Q: A phenylalanine sits on a loop of this target, with two helices of a 75-residue minibinder gathered around it. The target is 8-oxo-dGTP diphosphatase from Verrucomicrobiae: MPSPPSTSMPVIVVCAVLLDPTDRFLAVQRPEGRSLEGFWEFPGGKIEPGESPEAALRRELKEELDLDPTHLGEFSPLAPVVHAYDFATIQLVPFLVPCRQRPSLTLLEHADHRWIAVEEADRIAWAPADLPVLEELGRVL

The starting binder is: QFDVEGKSENEIVAYFKEVFRETDSPRVQDLVDAFLLWAQRFDGDEKEFRKVAKAAVKELEELMEEVEAEEEEQQ

This is the structural model for those sequences.
Amino acid sequence: MPSPPSTSMPVIVVCAVLLDPTDRFLAVQRPEGRSLEGFWEFPGGKIEPGESPEAALRRELKEELDLDPTHLGEFSPLAPVVHAYDFATIQLVPFLVPCRQRPSLTLLEHADHRWIAVEEADRIAWAPADLPVLEELGRVL
Amino acid sequence: QFDVEGKSENEIVAYFKEVFRETDSPRVQDLVDAFLLWAQRFDGDEKEFRKVAKAAVKELEELMEEVEAEEEEQQ
Repeated sequence: MPSPPSTSMPVIVVCAVLLDPTDRFLAVQRPEGRSLEGFWEFPGGKIEPGESPEAALRRELKEELDLDPTHLGEFSPLAPVVHAYDFATIQLVPFLVPCRQRPSLTLLEHADHRWIAVEEADRIAWAPADLPVLEELGRVL
Repeated sequence: QFDVEGKSENEIVAYFKEVFRETDSPRVQDLVDAFLLWAQRFDGDEKEFRKVAKAAVKELEELMEEVEAEEEEQQ
């Protein structure tokens, strides 16, 4: 594993693949005024100091979606995705989160949401950093 | 060519957002998004910010030149 530059630390981002009982997952649309506005992504965000990845994801789901945890199954990590640039390294840690039914949610930050099958993902514009997660989902779902 | 010296953090962020809006290249968009995510989590001093931002601008401009050259070859 290559060492990061001495002056930089990786930015670790967690995201959730929330699956309903029919293997449709939640996609959320980035709001106006943010980079990639209007593009679709998995919900999630950056880890804060001292947080475990799972704790960060639970916090982000509450902050972004006011997500009701009642029907969430066990968080299962998927293969992390590393995006390495000269100036910084971004590590995306996705979790598969099965739900017994679609959780109650309120869009607190995102412009829109959809529950889609992996076969429908080509019909919307995805944030490019999330594409490797979609590719893995196509293999496992 | 964008020069980070003498610019505020907000001015530097605005430059990257403008590049994102003007480009059709997913590779350029990815780099911009990575920088903006890094900047959002940055909690160091201004000197450290400028050091990383300078490296990011250099990498961005090299990538834009590469993409532009590839597009010309495809014509």

How are its variants judged?

A: Structures and outcomes alike come from a computer model of the interface, and none is measured. Each variant mutates the best binder so far, the reference, and is compared with it.

Q: What does Phe35→Tyr/Glu59→Ala do?

A: Phe35 rests on that phenylalanine, target Phe87, while Glu59 touches target Tyr85 and hydrogen-bonds to the backbone of Asp86 and Phe87. The variant scores below the starting design, with no reliable pose. Alanine cannot make those bonds, a plausible cost, though either mutation could be responsible.

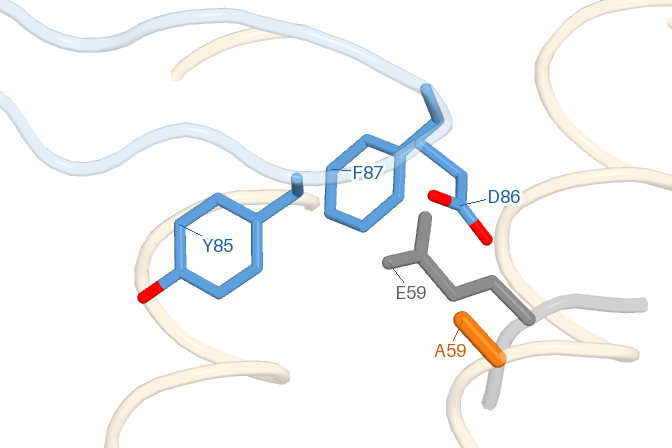
Glu59→Ala is shown by target Tyr85, Asp86 and Phe87, with the old side chain gray, the new one orange and target residues blue. Each close-up shows one of several predicted models, with close polar atoms joined by dashes; only those that persist from model to model count as bonds in the text.

Q: And Leu31→Trp/Trp38→Arg?

A: Leu31 lies against target Tyr85 and Phe87, and Trp38 against target Ala88. The modelled interface deteriorates sharply, and the binder's placement becomes uncertain. Extra bulk and a new charge may both suit this nonpolar patch poorly.

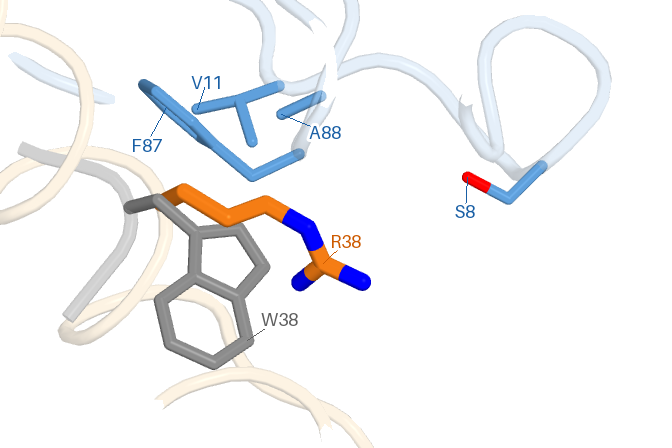
Trp38→Arg is drawn with target Val11, Phe87 and Ala88.

Q: How about Leu37→Asp/Glu59→Tyr?

A: Leu37 has no consistent partner, whereas Glu59 holds the target's Asp86–Phe87 backbone. This pair scores far below the reference. No dependable pose emerges, but losing the glutamate's bonds or charging a hydrophobic position could explain it.

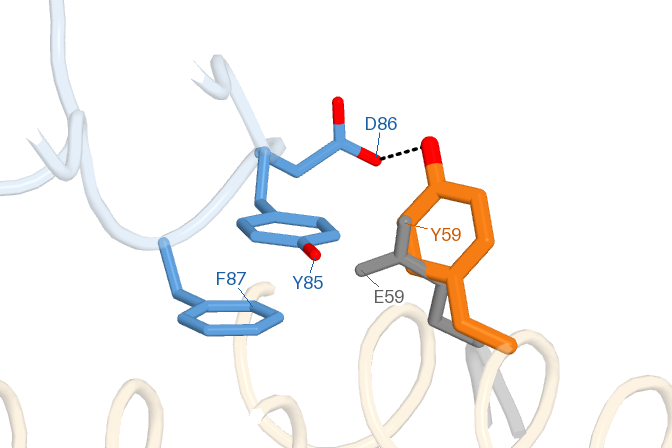
Glu59→Tyr appears beside target Tyr85, Asp86 and Phe87.

Q: What happens with Leu31→Met/Glu59→Ile?

A: Both original residues meet the target's Tyr85–Phe87 stretch. The modelled interface deteriorates, leaving the new contacts unclear. Methionine keeps position 31 hydrophobic, so suspicion falls again on the missing glutamate, without proof.

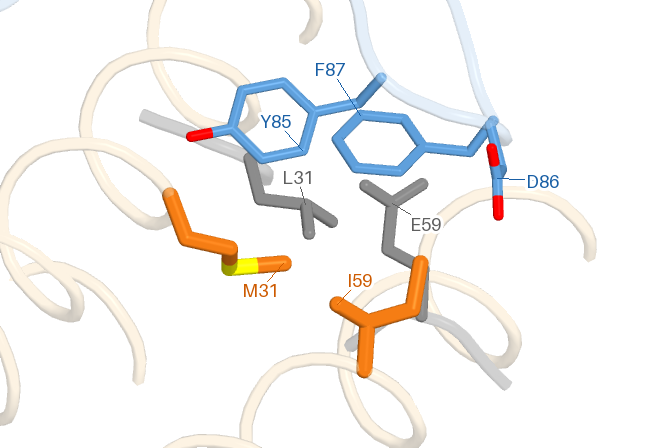
Leu31→Met/Glu59→Ile is shown with target Tyr85, Asp86 and Phe87.

Q: And Asp33→Asn/Leu37→Ala?

A: Asp33 touches target Leu36, and Leu37 lacks a steady contact. The variant scores about level, so the reference stays. Asn33 grazes target His83 and Pro128, Ala37 meets target Ile90 and Ala129, and binder Ala39 and Gln40 reach target Ser35 and Leu36. These contacts apparently bring no net gain.

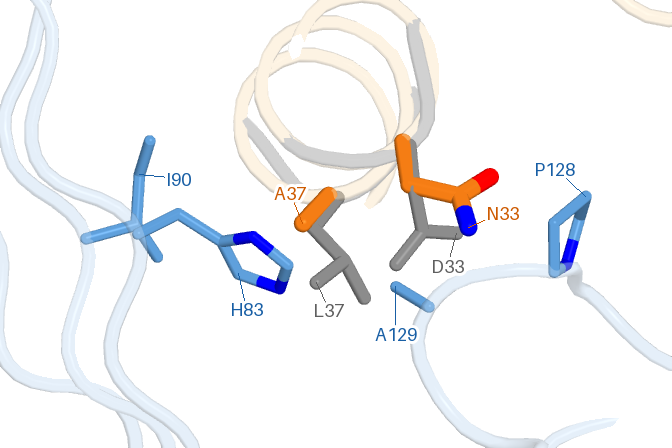
Asp33→Asn/Leu37→Ala is drawn near target His83, Ile90, Pro128 and Ala129, with the old binder overlaid on the new pose.

Q: What of Phe35→Arg/Gln40→Ile?

A: Phe35 leans on target Phe87, and Gln40 only brushes target Arg34. The modelled interface deteriorates greatly, with no trustworthy pose. Trading an aromatic contact for a charge seems the likelier cause.

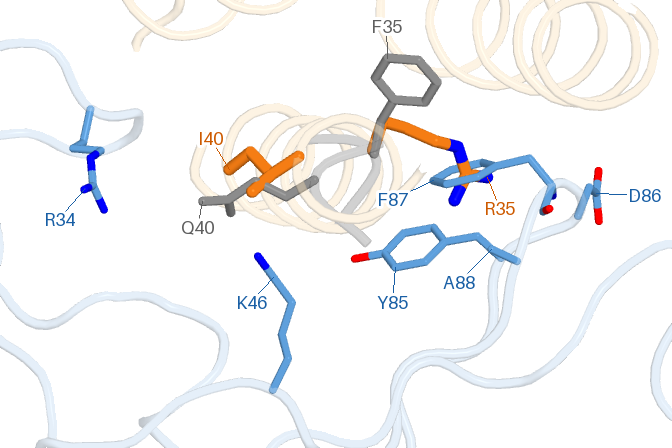
Phe35→Arg/Gln40→Ile is overlaid on the earlier pose near target Arg34, Lys46 and Phe87.

Q: How does Phe20→Tyr/Lys51→Arg fare?

A: Phe20, on the first helix, touches target Leu36; Lys51, on the third, has no regular partner. The modelled interface holds steady, and neither mutation is kept. Tyr20 adds target Ser35 and a hydrogen bond to the Leu36 backbone, while Arg51 reaches target Ser6. The new bond may merely replace one with water.

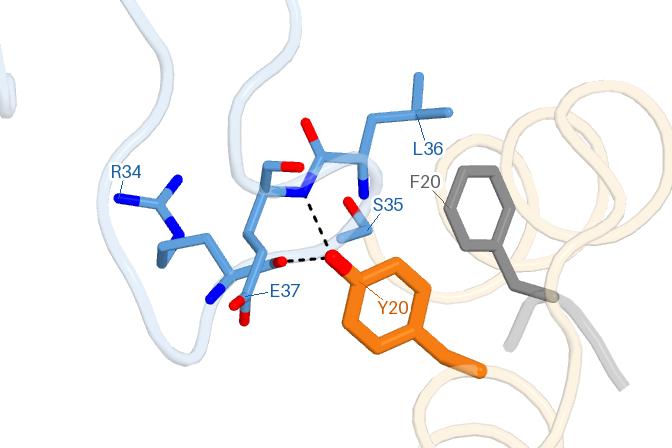
Phe20→Tyr is shown beside target Arg34, Ser35, Leu36 and Glu37.

Q: And Phe35→Leu/Arg41→Trp?

A: Phe35 contacts target Phe87, and Arg41 lies along target Gly45 and Lys46. The variant scores below the reference and cannot be placed reliably. Leucine may cover less of the target ring, or tryptophan may fit poorly.

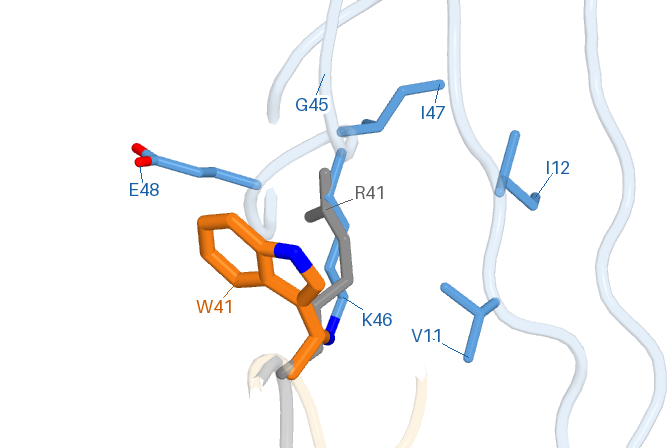
Arg41→Trp appears with target Val11, Gly45 and Lys46.

Q: What about Phe35→Met/Leu36→Lys?

A: These second-helix neighbours touch target Phe87 and Ser35, respectively. The modelled interface deteriorates, and the pose is unresolved. Every replacement of Phe35 has accompanied a loss, suggesting its ring matters, although none is made alone.

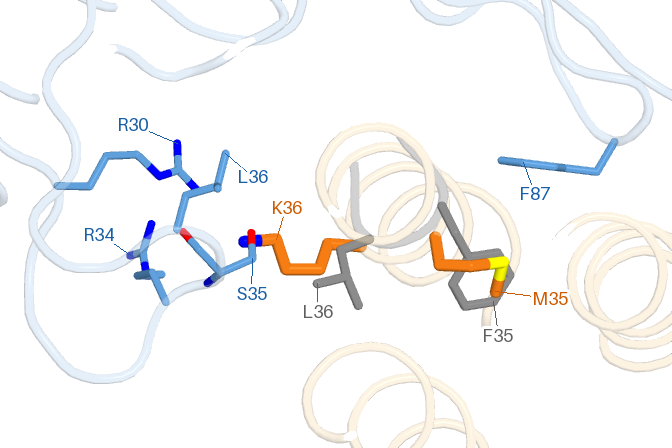
Phe35→Met/Leu36→Lys is superimposed on the earlier pose by target Ser35, Leu36 and Phe87.

Q: And Phe20→Tyr/Leu37→Met?

A: Phe20 sits on target Leu36, while Leu37 has no settled contact. This scores about even with the reference, which stands. In a shifted pose, Tyr20 bonds to the backbone of target Leu36 and Glu37, Met37 meets target Ile90, and binder Gln29 reaches target Leu36. The contacts do not explain why nothing is gained.

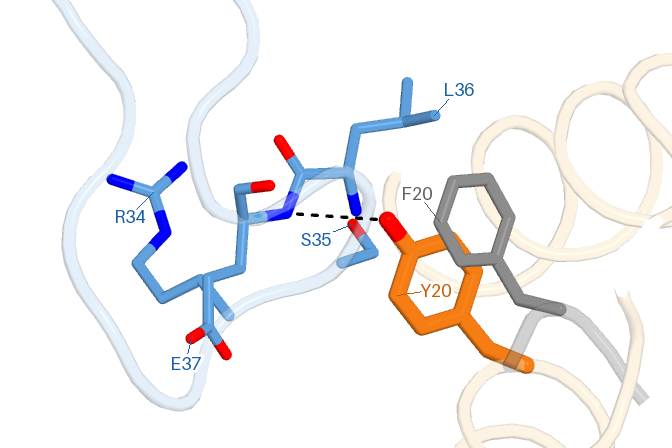
Phe20→Tyr is drawn against target Ser35, Leu36 and Glu37.

Q: What comes of Arg41→Phe/Ala56→Tyr?

A: Arg41 runs past target Gly45 and Lys46, and Ala56 tucks against target Phe87. The variant scores far below the reference, without a credible pose. Tyrosine might crowd Phe87, but its effect cannot be separated from the change at 41.

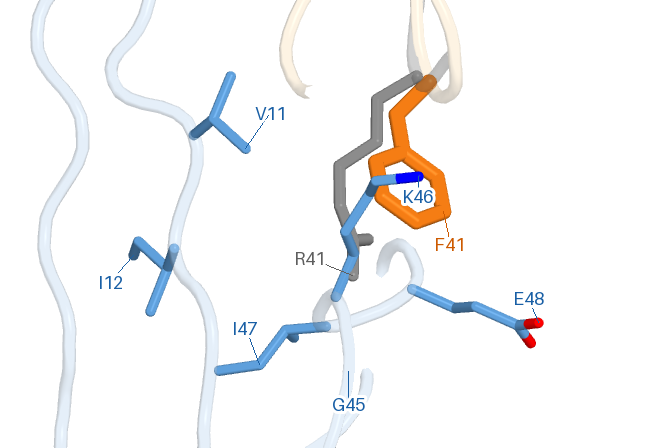
Arg41→Phe is overlaid on the earlier pose beside target Val11, Gly45 and Lys46.

Q: And Asp33→Ala/Arg41→Tyr?

A: Asp33 starts against target Leu36, and Arg41 against target Gly45 and Lys46. The modelled interface improves greatly, making this the new reference. Ala33 settles on target Pro128 and Ala129, while Tyr41 keeps the arginine's partners and adds target Val13. Binder Phe20 gains target Pro128, and binder Asp30 exchanges a backbone bond to target Tyr85 for side-chain bonds to His83 and Tyr85. Alanine probably suits its nonpolar neighbours, and tyrosine removes a positive charge beside a lysine, but neither can take sole credit.

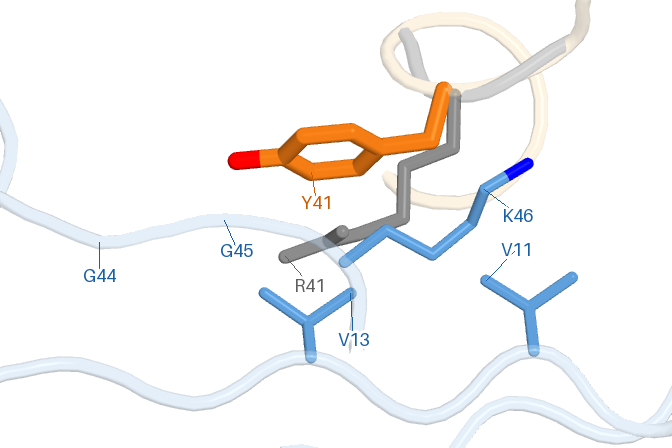
Arg41→Tyr is shown with target Val13, Gly45 and Lys46, the old binder overlaid on the new pose.

Q: From there, what does Phe20→Tyr/Tyr41→Trp do?

A: Phe20 now touches target Pro128, and Tyr41 covers target Val13, Gly45 and Lys46. The pair scores far below the new reference. Trp41 retains those partners and adds target Gly44, but Tyr20 has no steady contact, and binder Ala33 leaves target Pro128 and Ala129. Either larger side chain might pull the binder off that patch.

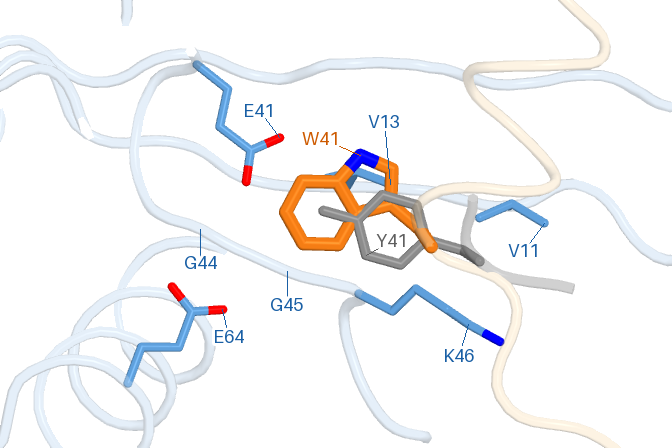
Tyr41→Trp appears among target Val13, Gly44, Gly45 and Lys46.

Q: And Leu37→Phe/Gln40→Leu?

A: In this reference Leu37 contacts target Ile90 and Ala129, and Gln40 contacts target Arg30. The variant scores much the same and is set aside. Both positions keep their partners, Phe37 adds target Val13, and binder Leu36 makes a backbone bond to target Ser35. Binder Asp30 loses its hydrogen bonds and Ala33 leaves target Ala129, so gains and losses may cancel.

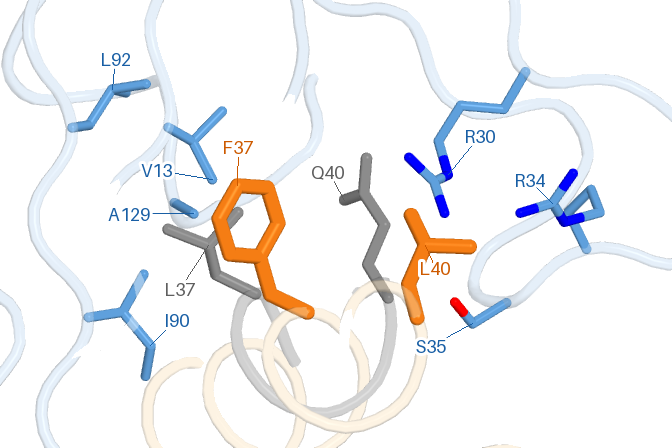
Leu37→Phe/Gln40→Leu is drawn with target Val13, Arg30, Ile90 and Ala129.

Q: How about Lys17→Phe/Leu37→Trp?

A: Lys17 rests on target Leu36, and Leu37 on target Ile90 and Ala129. The modelled interface deteriorates severely. Phe17 moves to target Phe39 and Pro128, and Trp37 adds target Val13 and Leu92, yet binder Ala33 and Leu36 lose contacts. Tryptophan may prop the second helix away, although Phe17 could contribute.

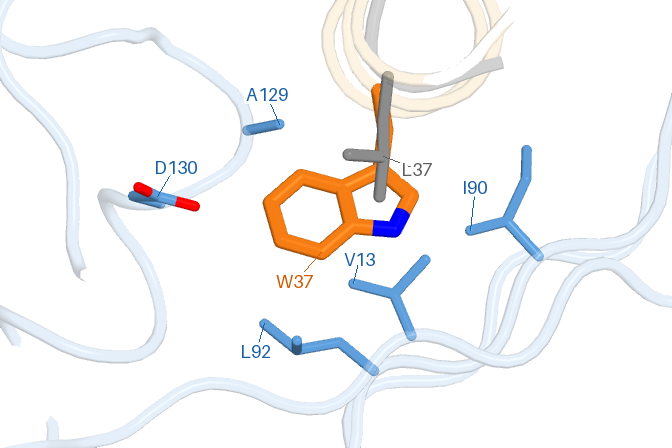
Leu37→Trp is shown near target Val13, Ile90, Leu92 and Ala129.

Q: And Lys17→His/Ala56→Leu?

A: Lys17 touches target Leu36, and Ala56 touches target Phe87. The result is roughly a tie, so the reference remains. His17 adds target Phe39 and Pro128, and Leu56 keeps Phe87, suggesting room for moderate bulk. Offsetting this, perhaps, binder Leu31 loses target Phe87, and Ala33 loses target Pro128 and Ala129.

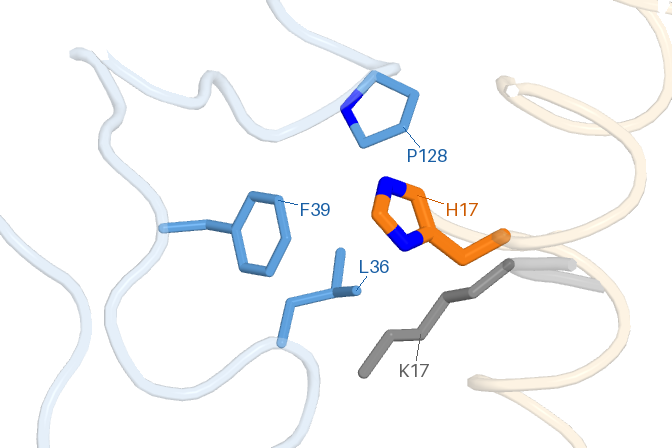
Lys17→His appears with target Leu36, Phe39 and Pro128.

Q: What happens with Asp30→Lys/Trp38→Ile?

A: Asp30 hydrogen-bonds to target His83 and Tyr85, and Trp38 lies on target Ala88 and Ile90. The variant scores above the reference and replaces it. Ile38 keeps both partners and adds target Val11, while Lys30 only skims target His83, Tyr85 and Pro128. A compact, branched side chain may fit this hydrophobic surface better, though the mutations are not separated. The aspartate's bonds appear dispensable.

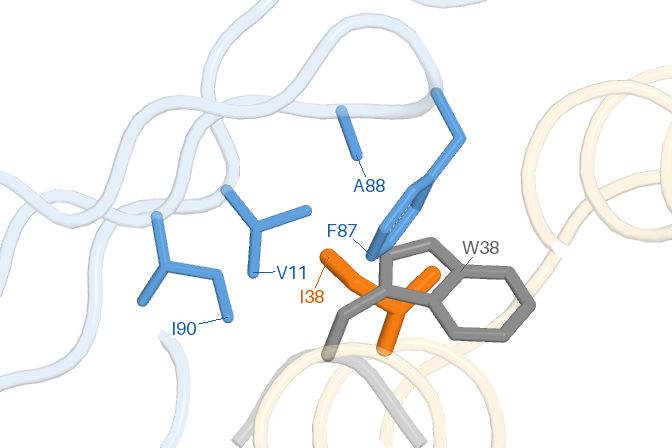
Trp38→Ile is drawn beside target Val11, Phe87, Ala88 and Ile90.

Q: And Lys17→Leu/Asp24→Arg?

A: Lys17 now touches target Ser35, and Asp24, in a loop, has no stable partner. The modelled interface improves, and both mutations are carried forward. The pose shifts, with Leu17 against target Leu36, Phe39 and Pro128. Binder Glu9 bonds to target Ser35, binder Val13 meets target Leu36, and binder Phe20 trades target Leu36 and Phe39 for Leu131. Leucine plausibly suits that nonpolar cluster. Arg24 makes no lasting contact, but an indirect contribution is possible.

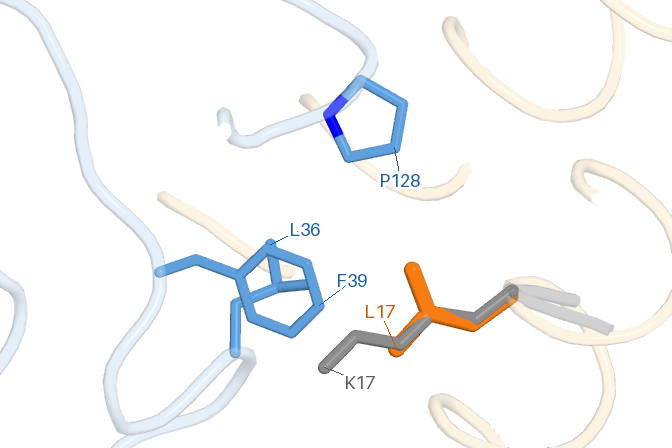
Lys17→Leu is shown with target Leu36, Phe39 and Pro128, the old binder superimposed on the new pose.

Q: What about Ala33→Trp/Leu36→Trp?

A: Ala33 lightly touches target Pro128 and Ala129, and binder Leu36 rests on that proline. The variant scores far below the reference, with no reliable placement. Two large rings probably exceed the space available.

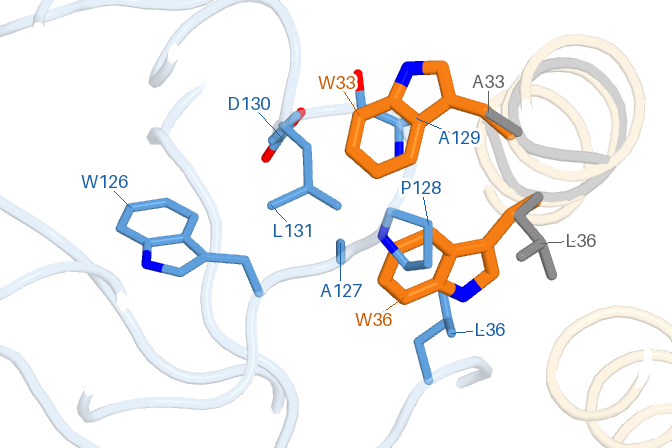
Ala33→Trp/Leu36→Trp is overlaid on the earlier pose near target Leu36, Pro128, Ala129 and Leu131.

Q: Which design comes out best overall?

A: The one carrying Lys17→Leu/Asp24→Arg/Asp30→Lys/Asp33→Ala/Trp38→Ile/Arg41→Tyr scores far above the start, and its interface is predicted with confidence. Its sequence is: QFDVEGKSENEIVAYFLEVFRETRSPRVQKLVAAFLLIAQYFDGDEKEFRKVAKAAVKELEELMEEVEAEEEEQQ

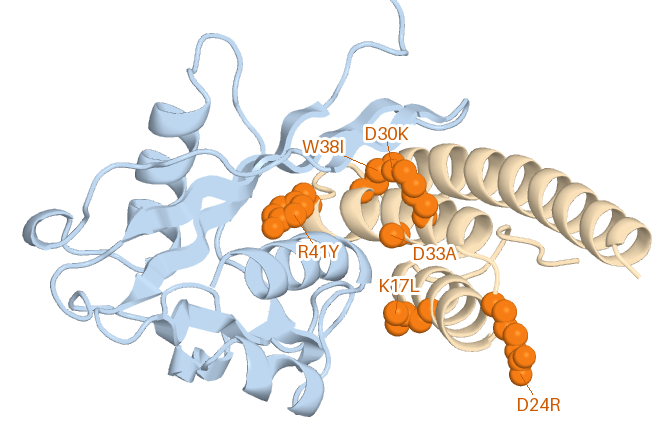
The whole final complex shows the target in pale blue and the binder in pale orange, with side chains that differ from the start as orange spheres.

Q: So what does this target want from a binder?

A: The predictions favor a hydrophobic cradle for target Phe87, formed by binder Leu31, Ala34, Phe35, Ile38, Ala55 and Ala56. They also favor keeping Glu59 bonded to that loop's backbone, despite the like charge of target Asp86.

Around target Leu36, Phe39, Pro128 and Leu131, they favor nonpolar side chains: binder Val13, Leu17, Phe20 and Leu36, with a small residue at 33. Binder Leu37 covers target Ile90 and Ala129, where phenylalanine is also tolerated. Tyrosine is the favored residue at 41, lying over target Val13, Gly44, Gly45 and Lys46. Polar links complete the modelled interface, from binder Glu9, Lys30, Gln40 and Asp43 to target Ser35, His83, Glu41 and Lys46, respectively.

The predictions disfavor variants that replace Phe35 or Glu59, put a charge at binder positions 35 to 38, or introduce tryptophan at 31, 33, 36, 37 or 41 or tyrosine at 56. Because the mutations come in pairs, each preference is an inference. Overall, they favor side chains sized to let these patches engage together, since extra contacts at one spot often come with losses at another.